# A nanobody against the putative regulatory protein ENW42_05905

The starting design is a nanobody that sits across a strand and neighbouring helices of ENW42_05905, a putative regulatory protein from an Armatimonadota bacterium. Every structure and outcome here is a computed prediction, and nothing has been measured.

Target, possibly a single domain: MNVISVGFGNYVTCERIVAIISPDSSPIKRAVQEARKVGNLIDATQGRKTKSVVFTDDGRLVISGLGPETLAKRMNSEVAGADLE

Starting nanobody: QVKLQESGGGLVQPGESLTLSCAVSVRVEDLPSMGWYRQAPGKQREMVASIFSAGATKYLDSVKGRFTVSRDNTKNTVKLQMNSLKPEDTAIYYCNARLIEDVRLRSYWGQGTQVTVSS

Here is the predicted structure of the unmutated complex.
Amino acid sequence: MNVISVGFGNYVTCERIVAIISPDSSPIKRAVQEARKVGNLIDATQGRKTKSVVFTDDGRLVISGLGPETLAKRMNSEVAGADLE
Amino acid sequence: QVKLQESGGGLVQPGESLTLSCAVSVRVEDLPSMGWYRQAPGKQREMVASIFSAGATKYLDSVKGRFTVSRDNTKNTVKLQMNSLKPEDTAIYYCNARLIEDVRLRSYWGQGTQVTVSS
Repeated sequence: MNVISVGFGNYVTCERIVAIISPDSSPIKRAVQEARKVGNLIDATQGRKTKSVVFTDDGRLVISGLGPETLAKRMNSEVAGADLE
Repeated sequence: QVKLQESGGGLVQPGESLTLSCAVSVRVEDLPSMGWYRQAPGKQREMVASIFSAGATKYLDSVKGRFTVSRDNTKNTVKLQMNSLKPEDTAIYYCNARLIEDVRLRSYWGQGTQVTVSS
């Protein structure tokens, strides 16, 4: 079971991820607004510009300041994205 | 409405390879999630391989290193290369796509293609 960092000490299990989408369209922005309203949003941006919306298999959304290509590289790697060294 | 059609299944011997293909009625580059699931008799459907819009992939542990999922934007298909096939890979393989409808991800499924690995 692999986890990846989505920023600022927030982690998501790769197994739970069902989509990673840029927040550029109105449907995606509305999905984020709705998730926030009903308490299904995990905000990993610390107020920075959202660059990715991660959909999980339990219906929660995670917003991240990391771009989709960065998250994809972390998912495709055997090593977690954050260095502790 | 998204239509998916699988092809490439068949009967093979252990150690052989197959390539599954999934033709899609919308542009594959516009889909945030596509993948392959399988279901053996008496078992639940399980994820085999997924590919996301940014090129992220994930695989079922038992197929990792043997199977490769990919998109072909030119042919508007998603493929599953299956190498080193084993009898336990015998199942119906389904193509899956997800896209945003309303405020949720919605799944679409193909009718499936049979893969049988004989002993």

Numbering runs sequentially along each chain, not by an antibody scheme. The nanobody's CDR1 loop meets the target's strand around Val18 to Ile21. CDR2 spans that strand and the helix bearing Met75 and Asn76, while CDR3 covers a largely hydrophobic patch around the target's Ile21, Pro27 and Phe55. Mutations are always in the nanobody, and the residues they contact belong to the target.

## The strand and the Asn76 helix

The first mutant combines Ser33Phe in CDR1 with Arg98Phe in CDR3. Ser33 hydrogen-bonds to the backbone of the target's Val18 and touches Ala19, while Arg98 lies against Val18. The mutant ranks far lower than the start, with no reliable pose. Phenylalanine side chains cannot hydrogen-bond, and they may crowd the strand.

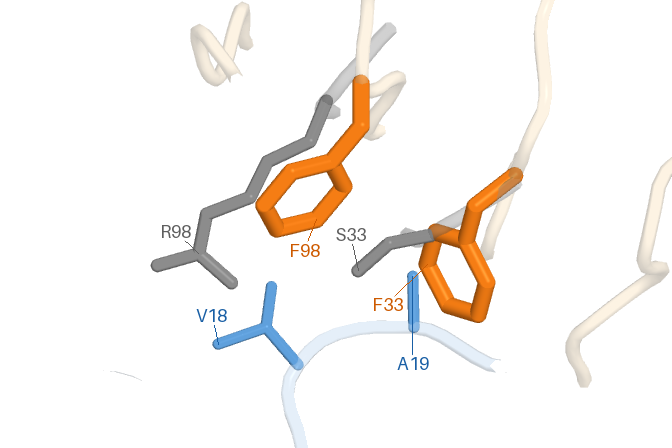
Ser33Phe and Arg98Phe beside Val18 and Ala19, with old side chains gray, new ones orange and target residues blue. In every panel, a dashed line is a polar contact in that particular model; a bond that most other predictions lack is treated as absent in the text.

Next come Thr57Tyr and Asp102Tyr. Thr57 hydrogen-bonds to the target's Asn76 through both backbone and side chain, and Asp102 grazes Pro27. The ranking is about level, so the start stays. Tyr57 keeps the backbone bond and rests on Asn76 and Val79, and Tyr102 meets Arg30. Lost contacts, including Ser53's bond to the target's Ile20, may offset these gains.

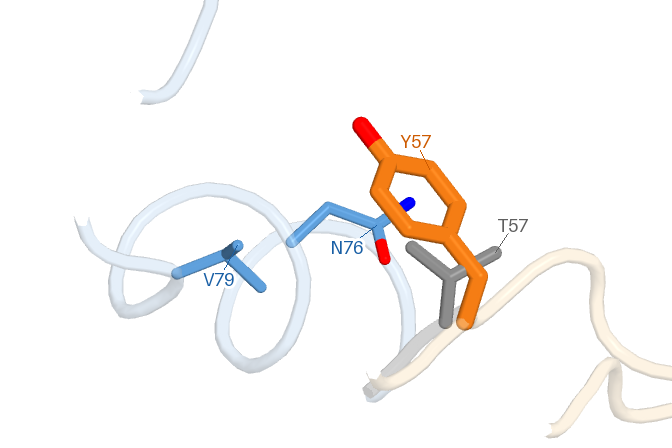
Thr57Tyr with the target's Asn76 and Val79.

Met34Leu changes a residue with no steady target contact, while Ala56Gly removes a methyl group resting on the target's Ala72 and Met75. This pair ranks lower. Leu34 makes no steady contact either, Gly56 only brushes Ala72 and Asn76, and Ser53 loses its bond. Thinner packing against the helix may contribute.

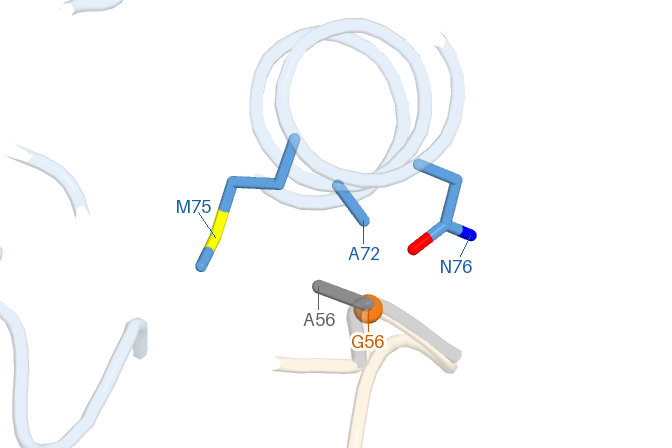
Ala56Gly with the target's Ala72, Met75 and Asn76.

## The hydrophobic surfaces under CDR2 and CDR3

Phe52Tyr is paired with Leu105Ile. Phe52 covers the target's Ile17, Val18, Ala19 and Met75, and Leu105 touches Val18, Ala19 and Phe55. Modest as the changes look, the mutant ranks far lower and finds no dependable pose. A buried hydroxyl at 52 or branching near the backbone at 105 could be responsible.

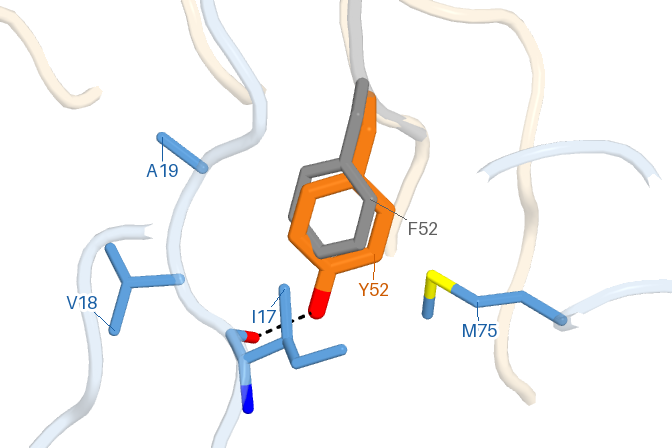
Phe52Tyr with the target's Ile17, Val18, Ala19 and Met75.

Phe52Leu shrinks that same ring, while Ile100Phe enlarges a residue lying on the target's Ile21, Pro27 and Phe55. The mutant ranks higher and becomes the best design so far, so both mutations carry forward. Leu52 keeps Val18 and Met75, and Phe100 adds Ile28 and Ala31 to the old contacts. The ring plausibly fills this hydrophobic patch better, though neither mutation is tested alone.

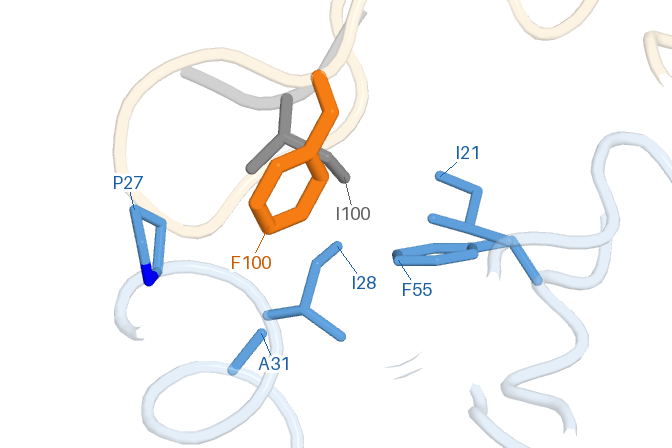
Ile100Phe with the target's Ile21, Pro27, Ile28, Ala31 and Phe55.

Leu52Asp and Arg98Lys alter two residues that touch the target's Val18, with Leu52 also on Met75. The result ranks far lower, and its pose is uncertain. Burying a carboxylate among nonpolar groups is probably costly, although the lysine may share the blame.

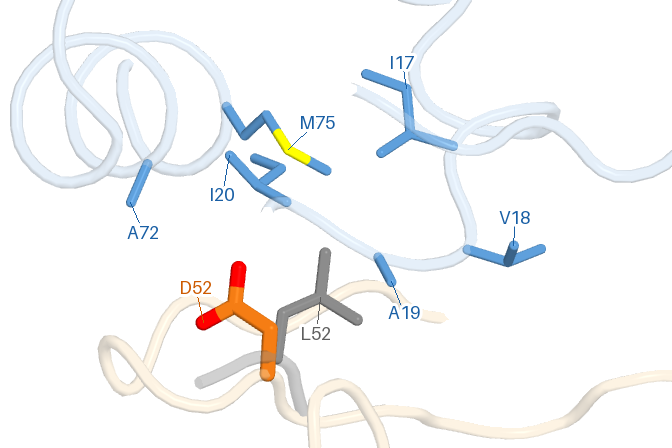
Leu52Asp, laid onto the earlier design's pose, with the target's Ile17 to Ile20, Ala72 and Met75.

## The strand's edge and its flanks

Pro32Phe replaces a proline resting on the target's Ile21, and Thr57Asn a residue whose backbone bonds to Asn76. Together they rank far lower, without a trustworthy pose. The ring may be too bulky beside the strand, but asparagine's effect cannot be separated from it.

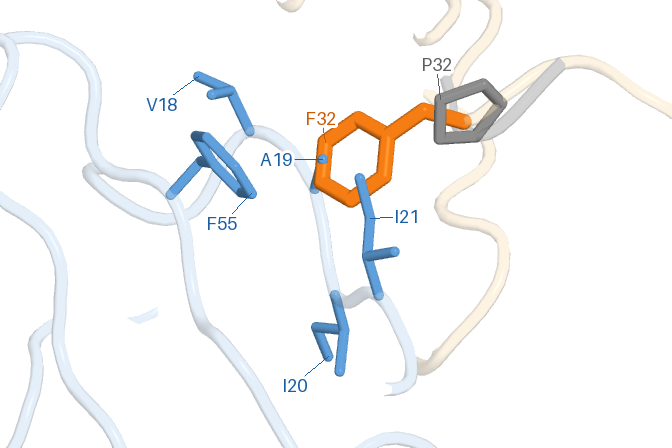
Pro32Phe, laid onto the earlier design's pose, with the target's Val18 to Ile21 and Phe55.

Pro32Met changes the same Ile21 contact, now alongside Leu105Ile, where the leucine touches the target's Ala19 and Phe55. This mutant also ranks far lower. Met32 reaches Ala19, Ile21 and Phe55, while Ile105 keeps only Phe55. The nanobody's Ser33, Ser53 and Lys58 lose hydrogen bonds to the target's backbone at Val18, Ile20 and Glu15, respectively. The added packing seems to come at the expense of alignment along the strand.

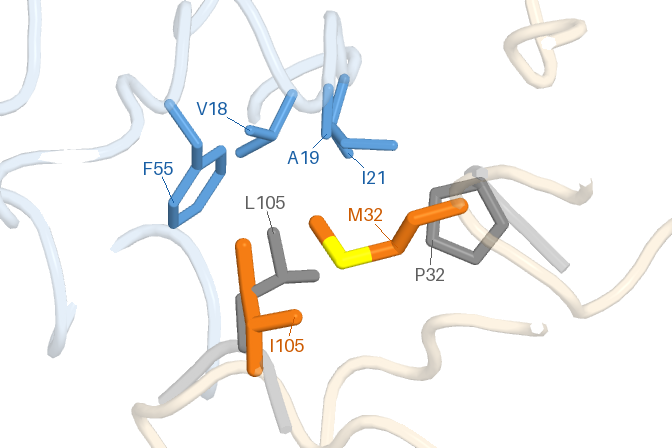
Pro32Met and Leu105Ile with the target's Val18, Ala19, Ile21 and Phe55.

In CDR2, Ala54Leu accompanies Lys58Phe. Ala54 touches the target's Glu69, while Lys58 bonds to the backbone of Glu15 and Ile17 and leans on Met75. The pair ranks far lower, and no convincing pose emerges. Phenylalanine cannot replace lysine's hydrogen bonds, and leucine may crowd the helix.

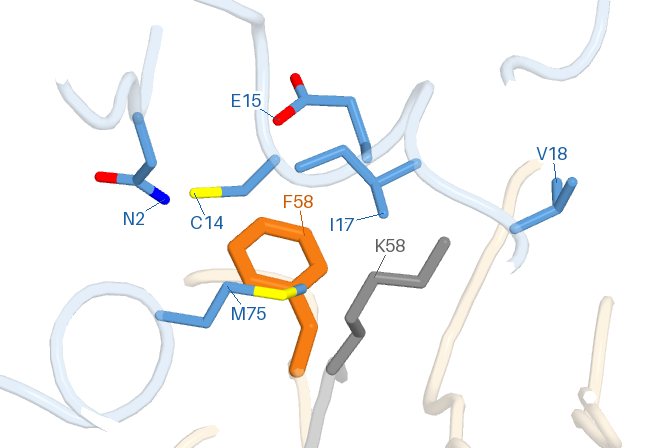
Lys58Phe with the target's Asn2, Cys14, Glu15, Ile17, Val18 and Met75.

## Around Met75, Phe55 and the Pro27 helix

Leu52Ile and Phe100Val put β-branched side chains at two hydrophobic sites. Leu52 lies on the target's Val18 and Met75, and Phe100 on Ile21, Pro27, Ile28, Ala31 and Phe55. The mutant ranks lower. Ile52 shifts to Ile20, and Val100 gives up Ile21 and Ala31, suggesting that shape and size matter as well as hydrophobicity.

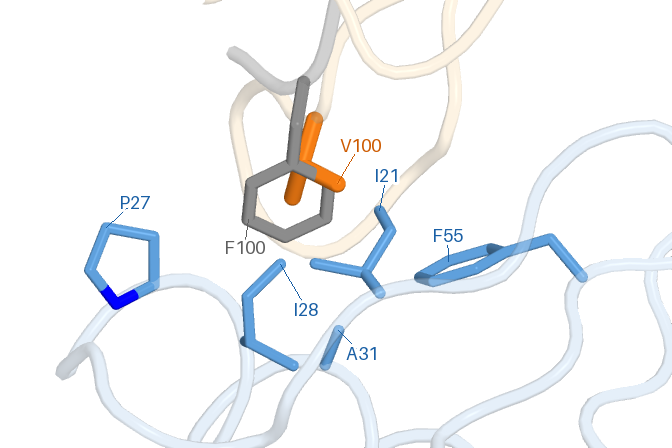
Phe100Val with the target's Ile21, Pro27, Ile28, Ala31 and Phe55.

Leu52Trp enlarges the residue on the target's Val18 and Met75, while Thr57Asn again changes the partner of Asn76. The ranking is far lower, with no settled pose. Tryptophan may not fit between strand and helix, though both mutants carrying Asn57 fare badly, so it remains suspect too.

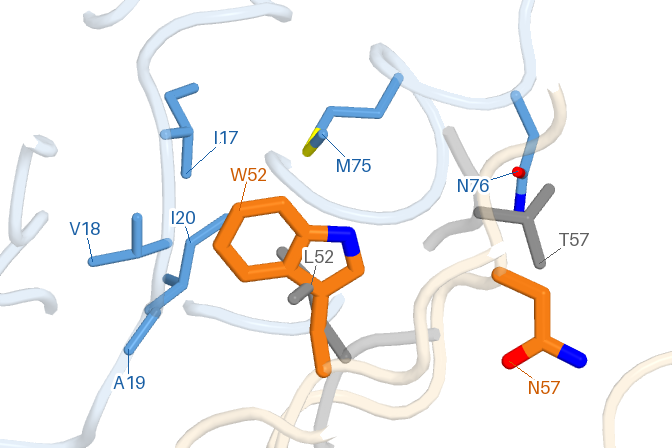
Leu52Trp and Thr57Asn with the target's Ile17 to Ile20, Met75 and Asn76.

Ser33Tyr replaces the serine bonded to the target's Val18, and Phe100Ser the ring on the patch around Phe55. This combination ranks far lower and cannot be placed with confidence. It probably crowds the strand while leaving the hydrophobic patch uncovered.

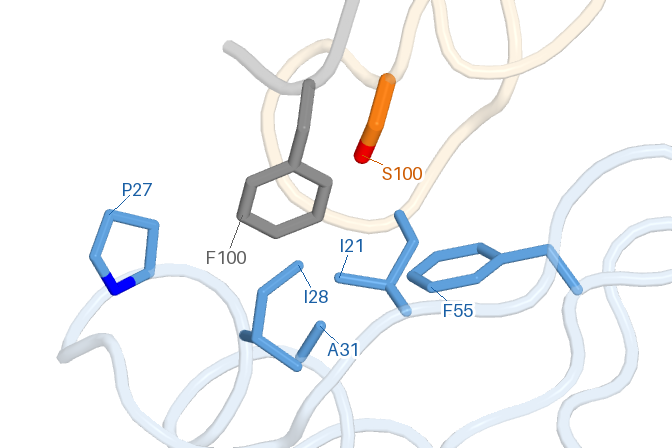
Phe100Ser with the target's Ile21, Pro27, Ile28, Ala31 and Phe55.

At the CDR3 tip come Asp102Ile and Val103Phe. Asp102 skims the target's Pro27, and Val103 sits on Arg30 and Ala31. The mutant ranks lower. Ile102 finds no steady partner, and Phe103 touches Pro27 and Arg30 but leaves Ala31. A compact side chain may nestle better against this helix.

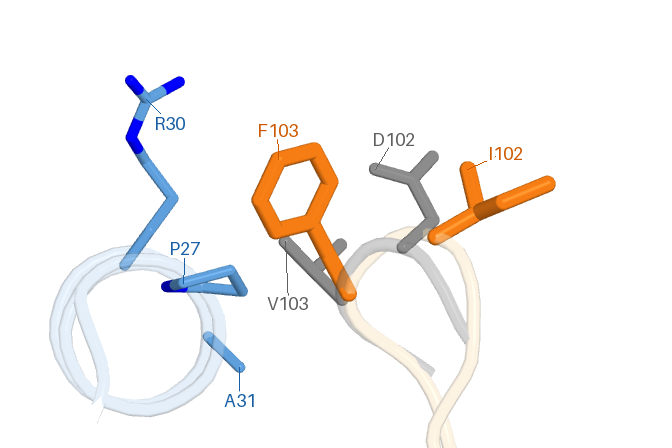
Val103Phe and Asp102Ile with the target's Pro27, Arg30 and Ala31.

## The rim of the interface

Pro32Ala trims the residue on the target's Ile21, and Thr57Leu changes the one whose backbone bonds to Asn76. This mutant ranks higher, making it the best design so far, and both mutations are kept. Ala32 only grazes Ala19 and Ile21, and Leu57 retains the backbone bond. The nanobody's Lys58 gains packing on the target's Glu15, while Ser53 loses its bond to Ile20. These contacts do not clearly explain the improvement.

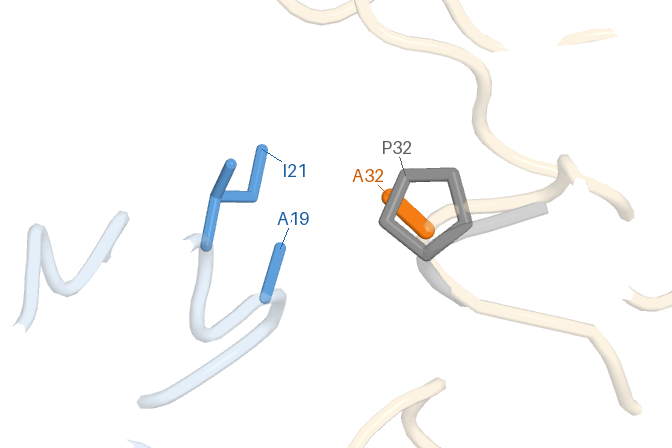
Pro32Ala with the target's Ala19 and Ile21.

Ser53Leu and Leu57Phe follow. Ser53 now scarcely reaches the target's Ile20, and Leu57 holds the backbone bond to Asn76. The ranking hardly moves, and neither mutation is kept. Leu53 has no steady contact, while Phe57 preserves the bond, as one might expect of a main-chain interaction.

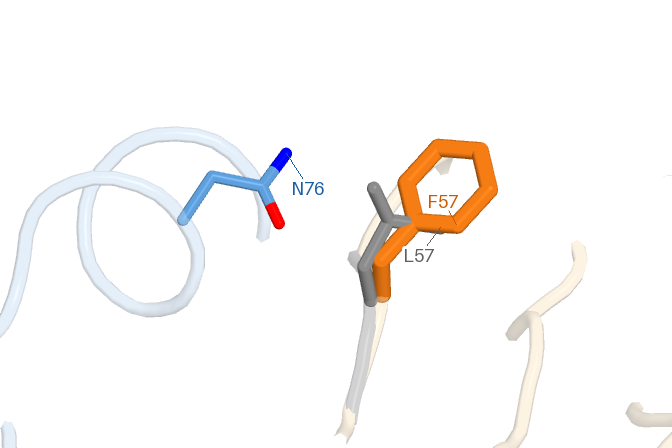
Leu57Phe with the target's Asn76.

Met34Leu and Ala56Gly return on this newer background, where Met34 still lacks steady contact and Ala56 still rests on the target's Ala72 and Met75. This time the ranking is about unchanged, and the pair is set aside. Gly56 lightly touches Ala72, Met75 and Asn76. The nanobody's Leu57 now leans on Asn76, while its Asp61 approaches the like-charged target Glu15. Leucine's packing may compensate for the missing methyl, so the pair's cost seems to depend on context.

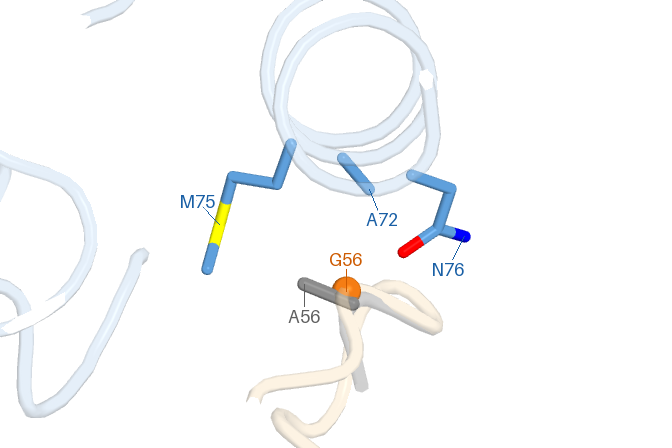
Ala56Gly with the target's Ala72, Met75 and Asn76.

Phe100Asn replaces the ring spanning the target's Ile21, Pro27, Ile28, Ala31 and Phe55, and Val103Trp the valine on Pro27, Arg30 and Ala31. The mutant ranks far lower. Asn100 retains only Ile28, and Trp103 lies along Arg30, Ala31 and Glu34. Bulk at the rim apparently cannot make up for an uncovered hydrophobic patch.

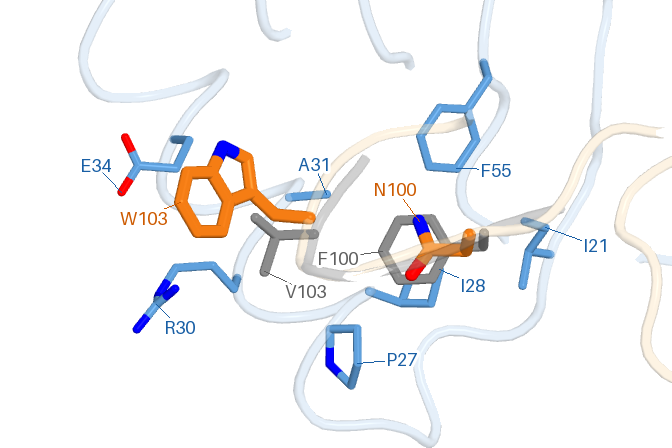
Phe100Asn and Val103Trp with the target's Ile21, Pro27, Ile28, Arg30, Ala31, Glu34 and Phe55.

## What this target wants

The best design overall carries Pro32Ala, Phe52Leu, Thr57Leu and Ile100Phe. It ranks far higher than the start, with moderate confidence in its predicted interface.

Final nanobody: QVKLQESGGGLVQPGESLTLSCAVSVRVEDLASMGWYRQAPGKQREMVASILSAGALKYLDSVKGRFTVSRDNTKNTVKLQMNSLKPEDTAIYYCNARLFEDVRLRSYWGQGTQVTVSS

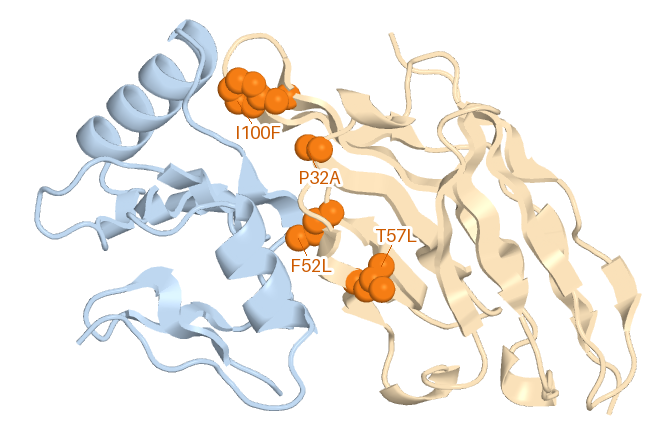
The final complex, with the target pale blue, the nanobody pale orange and side chains that differ from the start as orange spheres.

The predictions favor two hydrophobic anchors on the nanobody: phenylalanine at 100, covering the target's patch from Ile21 to Phe55, and leucine at 52, between the strand and Met75. Around them, they favor keeping Val103 against the Pro27 helix, Leu105 on Ala19 and Phe55, and Arg98 on Val18. Ser33 and Lys58 supply hydrogen bonds to the target's backbone, while the main chain at 55 and 57 bonds to Asn76. Position 57 accommodates leucine or an aromatic ring, and small residues suit 32, 54 and 56.

Because mutations come in pairs, individual blame remains tentative. Still, the predictions favor avoiding bulk at 32, 33 and 103, small or polar residues at 100, charge or rings larger than phenylalanine at 52, asparagine at 57, isoleucine at 105, and loss of the lysine at 58.